# Editing a nanobody against a phage portal protein

The starting design was a nanobody (VHH) directed at a phage portal protein from Burkholderiaceae, possibly a single domain of it. How it sat on this target was uncertain, since modelling could not place it reliably.

Target sequence: MSAHAYIQWADVPQQLIDTSRQHVDEITEAQIVAFDGCPISGQLFQGSAEYVPHPADIKSLQVEYSFPRAVELRHALVDWFWYHGIHFMVVM

Starting nanobody: EVQLVESGGGLVQAGGSLRLFCAASGFSFDYSIIAWLRQAPGKRREWVATIVGPTFKFYADSVKDRFTISRDNAKNTVSLQMNSLKPEDTAIYFCARNIPGGDIDDEEDFKYWGQGTQVTVSS

All structures and binding effects described here were computed rather than measured. Each mutant was made from the parent, meaning the best design at that point, and compared with it. Edits always refer to the nanobody, and numbering runs sequentially along each chain instead of following an antibody scheme.

## Mutant 1: Phe27Thr/Tyr31His

With Phe27Thr/Tyr31His, the nanobody was predicted to bind about as strongly as the parent. Two aromatic side chains in CDR1 became smaller and more polar, but the placement remained uncertain, leaving no contacts to compare. Neither edit was kept.

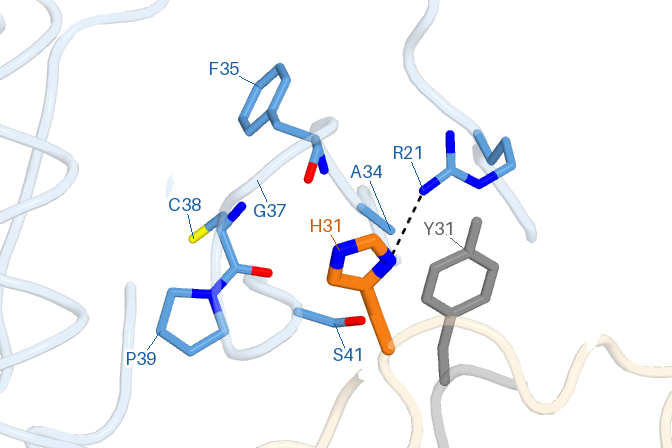
Tyr31His is shown with target Arg21, Ala34 and Ser41, with the old side chain gray, the new one orange and target residues blue. Dashes in these pictures mark polar contacts in a single prediction; the text goes by what most predictions agree on, which may be fewer bonds.

## Mutant 2: Phe27Asn/Gly101Asn

Predicted affinity for Phe27Asn/Gly101Asn stayed about the same. This mutant could be placed: binder Asn27 made a backbone hydrogen bond to target Glu26, and Asn101 in CDR3 made another to target Ser66 while resting against it. These contacts brought no clear advantage, so the parent stayed.

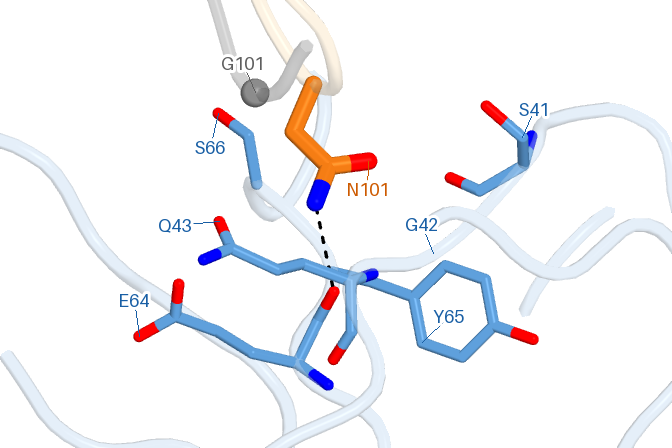
Gly101Asn is shown with target Gln43, Glu64, Tyr65 and Ser66.

## Mutant 3: Phe58Tyr/Arg97Val/Tyr112Trp

Under Phe58Tyr/Arg97Val/Tyr112Trp, modelled binding was worse. CDR2 gained a hydroxyl, while CDR3 lost a positive charge and acquired a larger ring. Neither parent nor mutant had a dependable pose to explain the decline, and the edits were dropped.

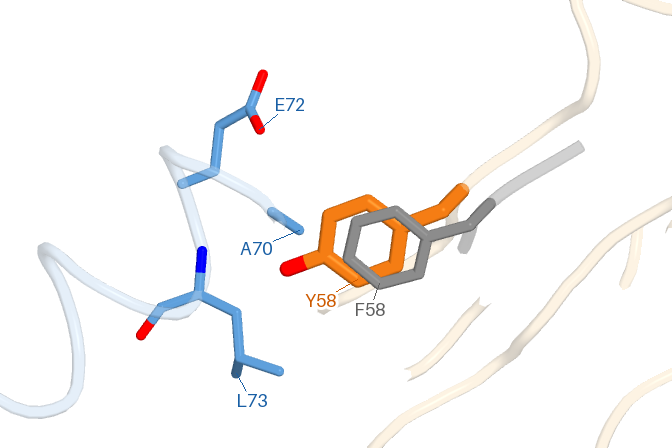
Phe58Tyr is shown with target Ala70, Glu72 and Leu73.

## Mutant 4: Phe56Ile/Tyr112Gln

The computed verdict on Phe56Ile/Tyr112Gln was that binding worsened. CDR2 and CDR3 each lost an aromatic ring, but there were no reliable contacts to show which loss mattered. The parent was retained.

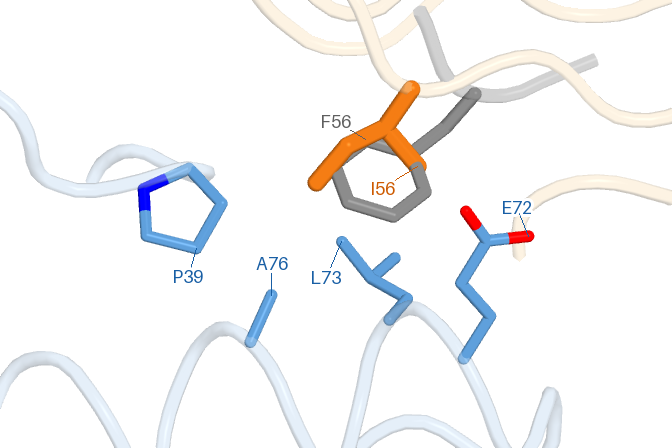
Phe56Ile is shown with target Pro39, Glu72, Leu73 and Ala76.

## Mutant 5: Val52Tyr

The Val52Tyr mutant was predicted to bind more weakly than the parent and was discarded. A large ring may fit this CDR2 position less well than compact valine, although the placement was too uncertain to show a clash.

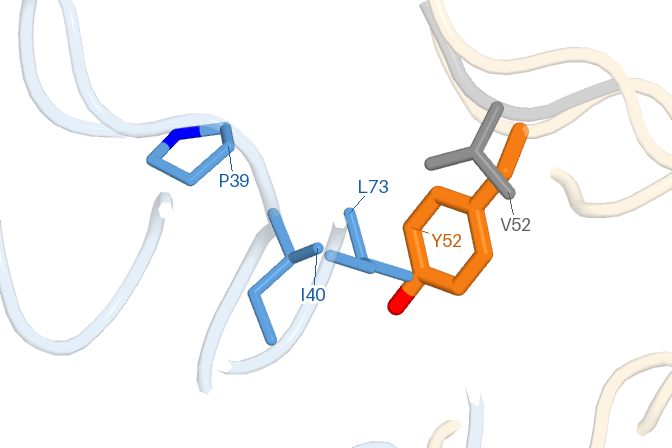
Val52Tyr is shown with target Pro39, Ile40 and Leu73.

## Mutant 6: Val52Phe/Phe58Trp/Tyr112Ala

Predicted affinity for Val52Phe/Phe58Trp/Tyr112Ala went down. Two CDR2 side chains grew and one in CDR3 shrank to a methyl group, again without a settled pose. Crowding at binder position 52 was one possible cause among several. The edits were dropped.

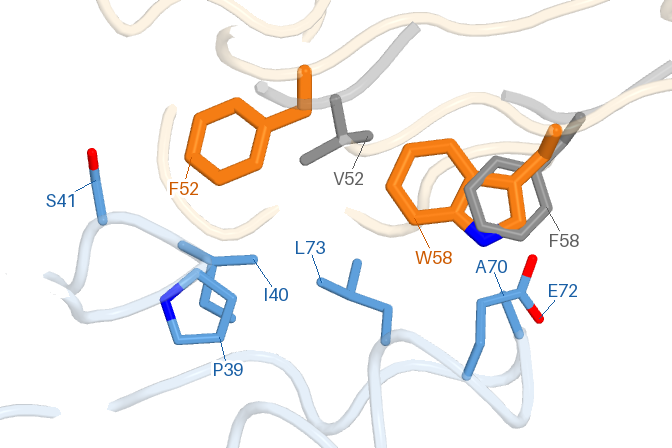
Val52Phe and Phe58Trp are shown with target Pro39, Ile40, Ala70, Glu72 and Leu73.

## Mutant 7: Ser28Thr/Pro54Ser

Under Ser28Thr/Pro54Ser, predicted binding was better, and this mutant became the parent. It had a defined pose, yet Thr28 in CDR1 only grazed target His23 and Glu26, and Ser54 in CDR2 made no consistent contact. Direct contacts thus explained little. Adding a branched residue or removing a rigid proline may have changed the shapes the loops preferred.

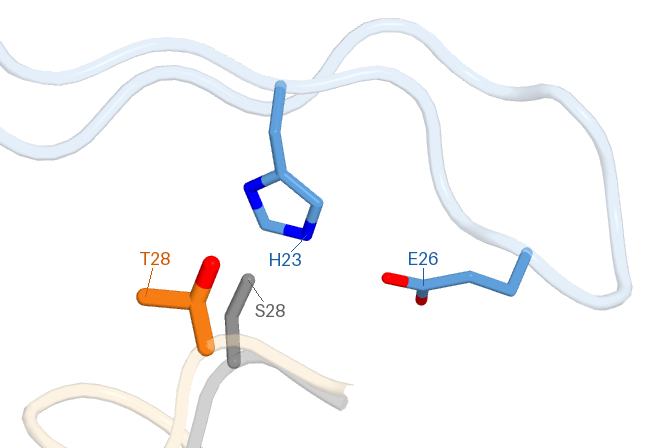
Ser28Thr is shown with target His23 and Glu26.

## Mutant 8: Thr28Tyr/Tyr31Leu/Val52Met

For Thr28Tyr/Tyr31Leu/Val52Met, computed binding worsened sharply. In the parent, Tyr31 lay against target Arg21, His23, Ala34 and Ser41 and hydrogen-bonded to that histidine, while binder Val52 touched target Leu73. The mutant could no longer be placed and was discarded. Losing the tyrosine's ring and hydroxyl was a plausible cause, as was extra bulk at the other two positions.

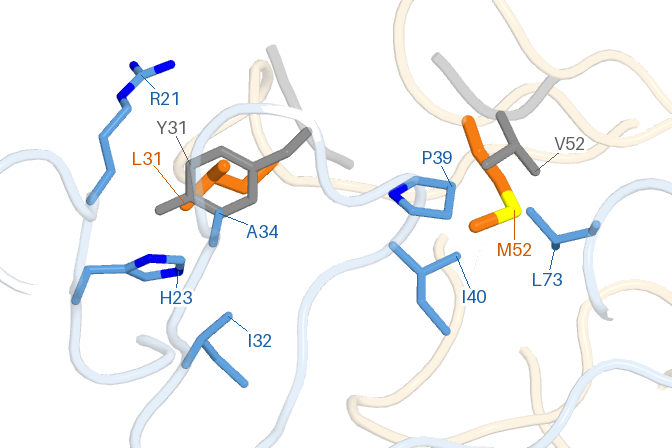
Tyr31Leu and Val52Met are shown with target Arg21, His23, Ala34 and Leu73.

## Mutant 9: Phe56Tyr/Pro100Val/Lys111Ala

With Phe56Tyr/Pro100Val/Lys111Ala, the nanobody was expected to bind about as strongly as the parent. Binder Tyr56 kept the ring's contacts with target Glu72, Leu73 and Ala76 and added Pro39. In CDR3, Val100 met target Asp25, Ile32 and Gln43 as proline had, and position 111 had no regular partner before or after. Elsewhere, binder Thr28 gained hydrogen bonds to target Glu26, and binder Phe58 reached target Leu73. Extra contacts did not amount to a better design, and the parent stayed.

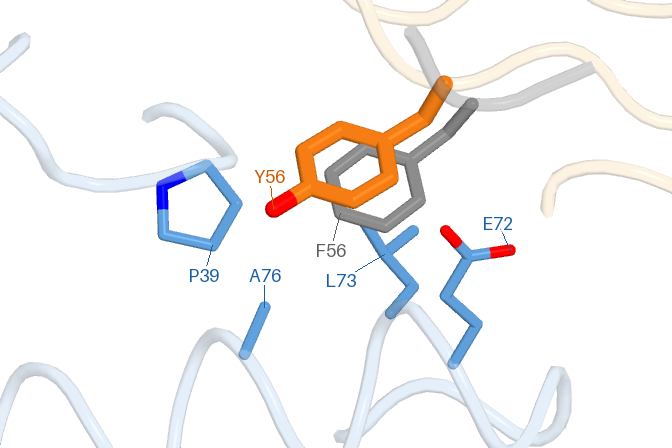
Phe56Tyr is shown with target Pro39, Glu72, Leu73 and Ala76.

## Mutant 10: Pro100Val/Asp105Glu

Predicted affinity for Pro100Val/Asp105Glu was essentially unchanged. Val100 only brushed the target this time, while Glu105 in CDR3 preserved aspartate's charge and its salt bridge to target Arg69. Binder Tyr31 lost contact with target His23 and Ser41 and hydrogen-bonded to target Arg21 instead. These edits were not kept.

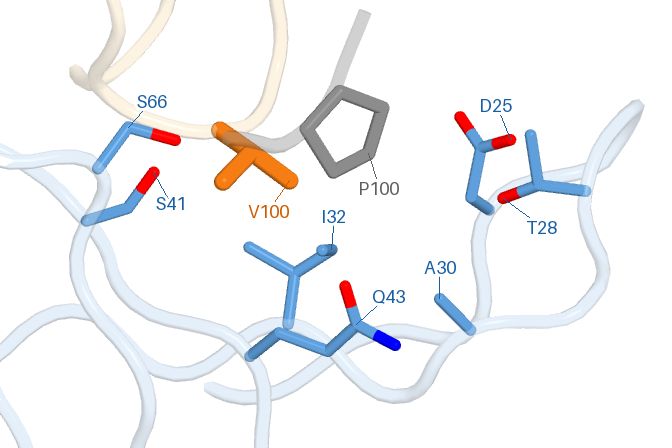
Pro100Val is shown with target Asp25, Ile32, Ser41, Gln43 and Ser66.

## Mutant 11: Asp30Ser/Gly101Leu/Asp105Glu

Under Asp30Ser/Gly101Leu/Asp105Glu, modelled binding was far better, and all three edits were carried forward. Binder Gly101 had offered a backbone hydrogen bond to target Ser66; leucine instead laid a side chain against target Gln43, Glu64 and Tyr65. Binder Glu105 traded the salt bridge for a backbone hydrogen bond to target Arg69 and packing against Arg69 and Ala70. Position 30 in CDR1 still had no steady contact.

Elsewhere, binder Phe58 and Ile104 reached target Leu73, and binder Asp103 hydrogen-bonded to the backbone of target Arg69, though binder Pro100 left target Gln43. Burying the hydrophobic leucine may have driven the gain, but that edit was never tested alone.

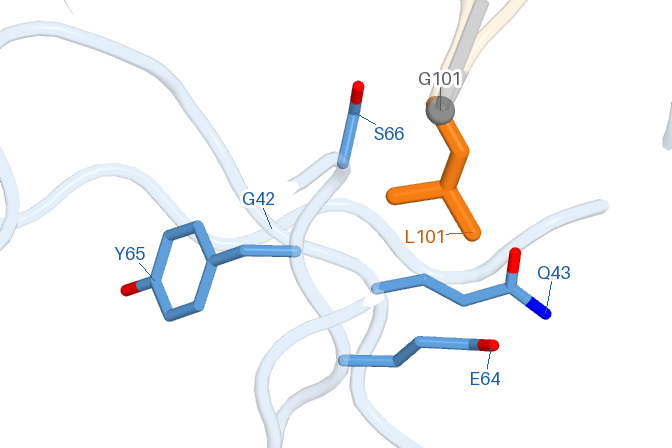
Gly101Leu is shown with target Gln43, Glu64, Tyr65 and Ser66.

## Mutant 12: Gly102Glu/Asp103Thr/Asp106Pro

The computed verdict on Gly102Glu/Asp103Thr/Asp106Pro was much weaker binding. In the parent's CDR3, Gly102 made a backbone hydrogen bond to target Ser66, and both aspartates formed salt bridges with target Arg69. The mutant had no reliable pose and was dropped. Removing those charges, crowding the glycine site or constraining the loop with proline could each have contributed.

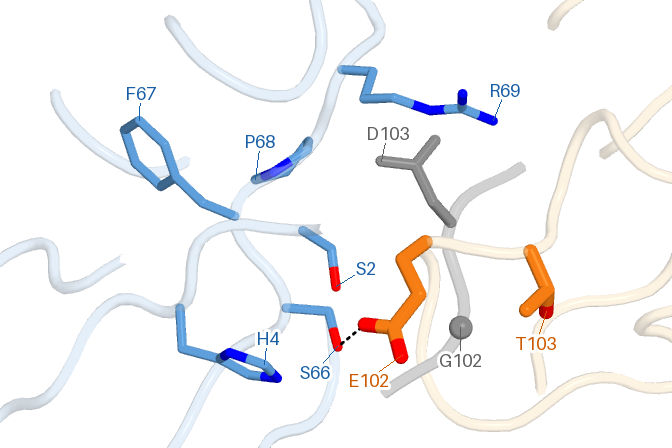
Gly102Glu and Asp103Thr are shown with target Ser66, Pro68 and Arg69.

## Mutant 13: Thr28Arg

The Thr28Arg mutant was predicted to bind more weakly than the parent. Arginine still touched target His23 but lost threonine's hydrogen bonds to target Glu26, forming no salt bridge in return. Some CDR3 contacts with target Ala30 and Arg69 also disappeared. The short, hydroxyl-bearing threonine apparently suited this site better, and it was retained.

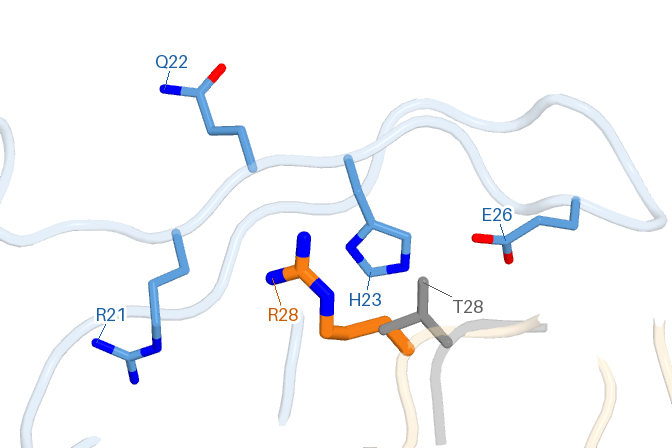
Thr28Arg is shown with target Arg21, Gln22, His23 and Glu26.

## Mutant 14: Phe27Met/Phe56Val/Ile104Phe

Predicted affinity for Phe27Met/Phe56Val/Ile104Phe fell steeply. Binder Phe27 had rested on target Glu26, while binder Phe56 and Ile104 had covered target Leu73 and its neighbors. All three replacements were hydrophobic, yet the pose became uncertain, suggesting that size and shape mattered too. None was kept.

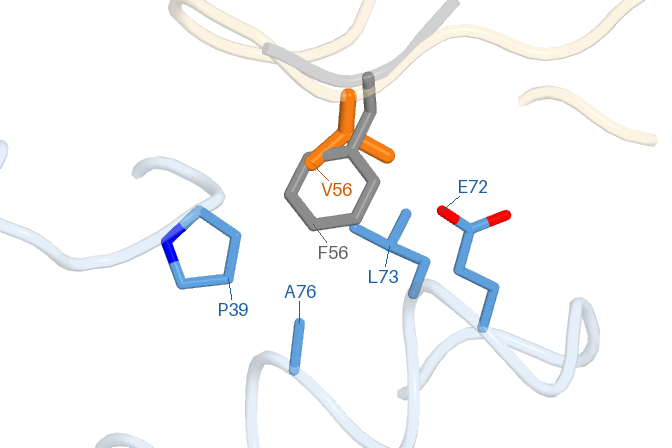
Phe56Val is shown with target Pro39, Glu72, Leu73 and Ala76.

## Mutant 15: Phe56Tyr

Under Phe56Tyr alone, predicted binding was largely unaffected. Either ring lay against target Pro39, Glu72, Leu73 and Ala76, although the mutant's Asp103 lost its salt bridge to target Arg69. The hydroxyl seemed tolerated without being useful, and phenylalanine stayed.

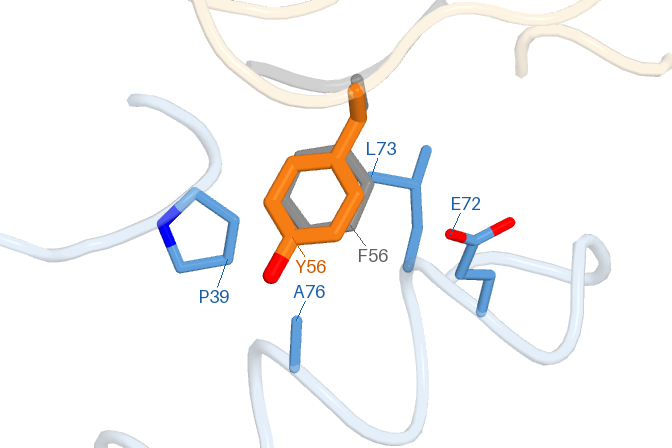
Phe56Tyr is shown with target Pro39, Glu72, Leu73 and Ala76.

## Mutant 16: Gly102Ser

For Gly102Ser, computed binding improved greatly, making this mutant the parent. Serine kept glycine's backbone hydrogen bond to target Ser66, and the contact changes lay elsewhere. Binder Arg97 gained a salt bridge to target Glu26 and contact with target Ile27, while framework Val2 shifted from Ile27 to Glu26. Binder Phe56 and Pro100 lost touch with target Pro39 and Ala30, respectively. Serine is less flexible than glycine and may have steadied CDR3 in a favorable shape.

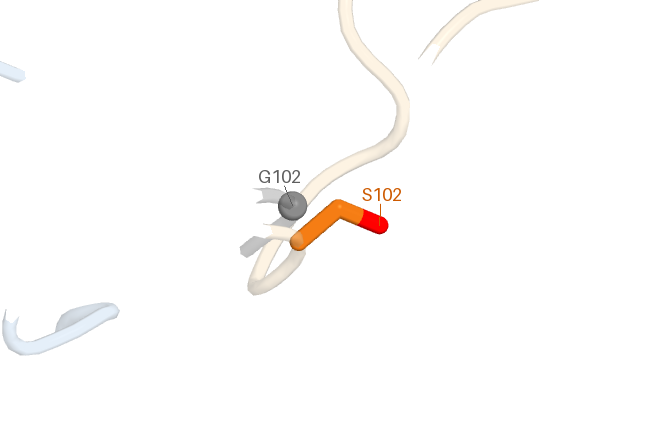
Gly102Ser is shown in close-up, with no target residue near enough to be drawn.

## Mutant 17: Val52Tyr/Lys111Ala

With Val52Tyr/Lys111Ala, the nanobody was predicted to bind far more weakly than the parent. Binder Val52 had contacted target Leu73, and binder Lys111 had by now come to rest on target Ile27. The mutant could not be placed reliably and was discarded. Tyrosine had already been unfavorable alone, but shortening the lysine may have added to the loss.

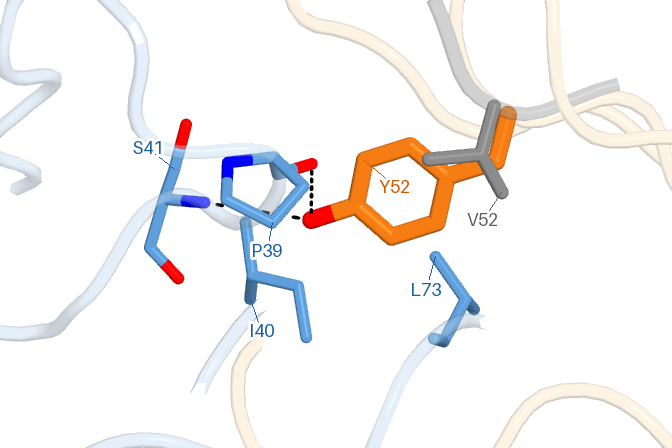
Val52Tyr is shown with target Pro39, Ile40, Ser41 and Leu73.

## The final design and what the target favors

Mutant 16 was the best overall, with a confidently modelled interface and far better predicted binding than the start. It carried Ser28Thr/Asp30Ser/Pro54Ser/Gly101Leu/Gly102Ser/Asp105Glu.

Final nanobody: EVQLVESGGGLVQAGGSLRLFCAASGFTFSYSIIAWLRQAPGKRREWVATIVGSTFKFYADSVKDRFTISRDNAKNTVSLQMNSLKPEDTAIYFCARNIPLSDIEDEEDFKYWGQGTQVTVSS

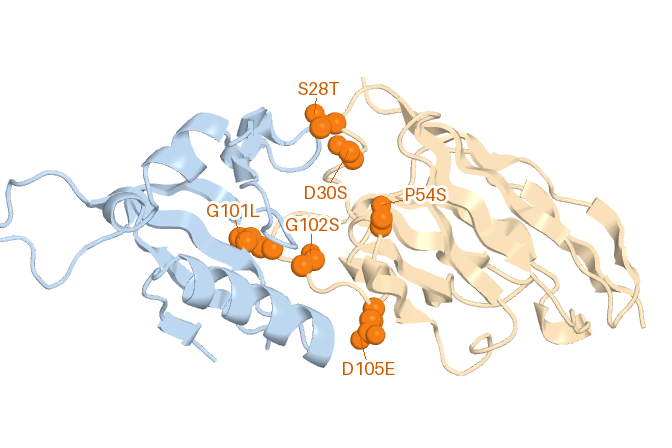
The final complex is shown with the target pale blue, the binder pale orange and side chains that differ from the start as orange spheres.

The predictions favored a CDR3 that combined charge pairing, packing and backbone hydrogen bonds. Positive Arg97 paired with target Asp25 and Glu26, binder Pro100 lay on target Asp25, Thr28 and Ile32, and the binder's hydrophobic Leu101 covered target Gln43, Glu64 and Tyr65. Next along the loop, small Ser102 and acidic Asp103 hydrogen-bonded to target Ser66 and Arg69, respectively.

Around the target helix bearing Leu73, the favored binder presented compact Val52, aliphatic Ile104, aromatic Phe58 and either phenylalanine or tyrosine at 56. Its Tyr31 ring covered target Arg21 and Ala34, while its Lys111 and Trp113 met target Ile27.

The predictions argued against arginine at binder position 28 and larger side chains at 52, where every mutant tried fared worse. More tentatively, because the edits came in groups, they discouraged nonaromatic residues at binder positions 31 and 56 and removal of the aspartates at 103 and 106.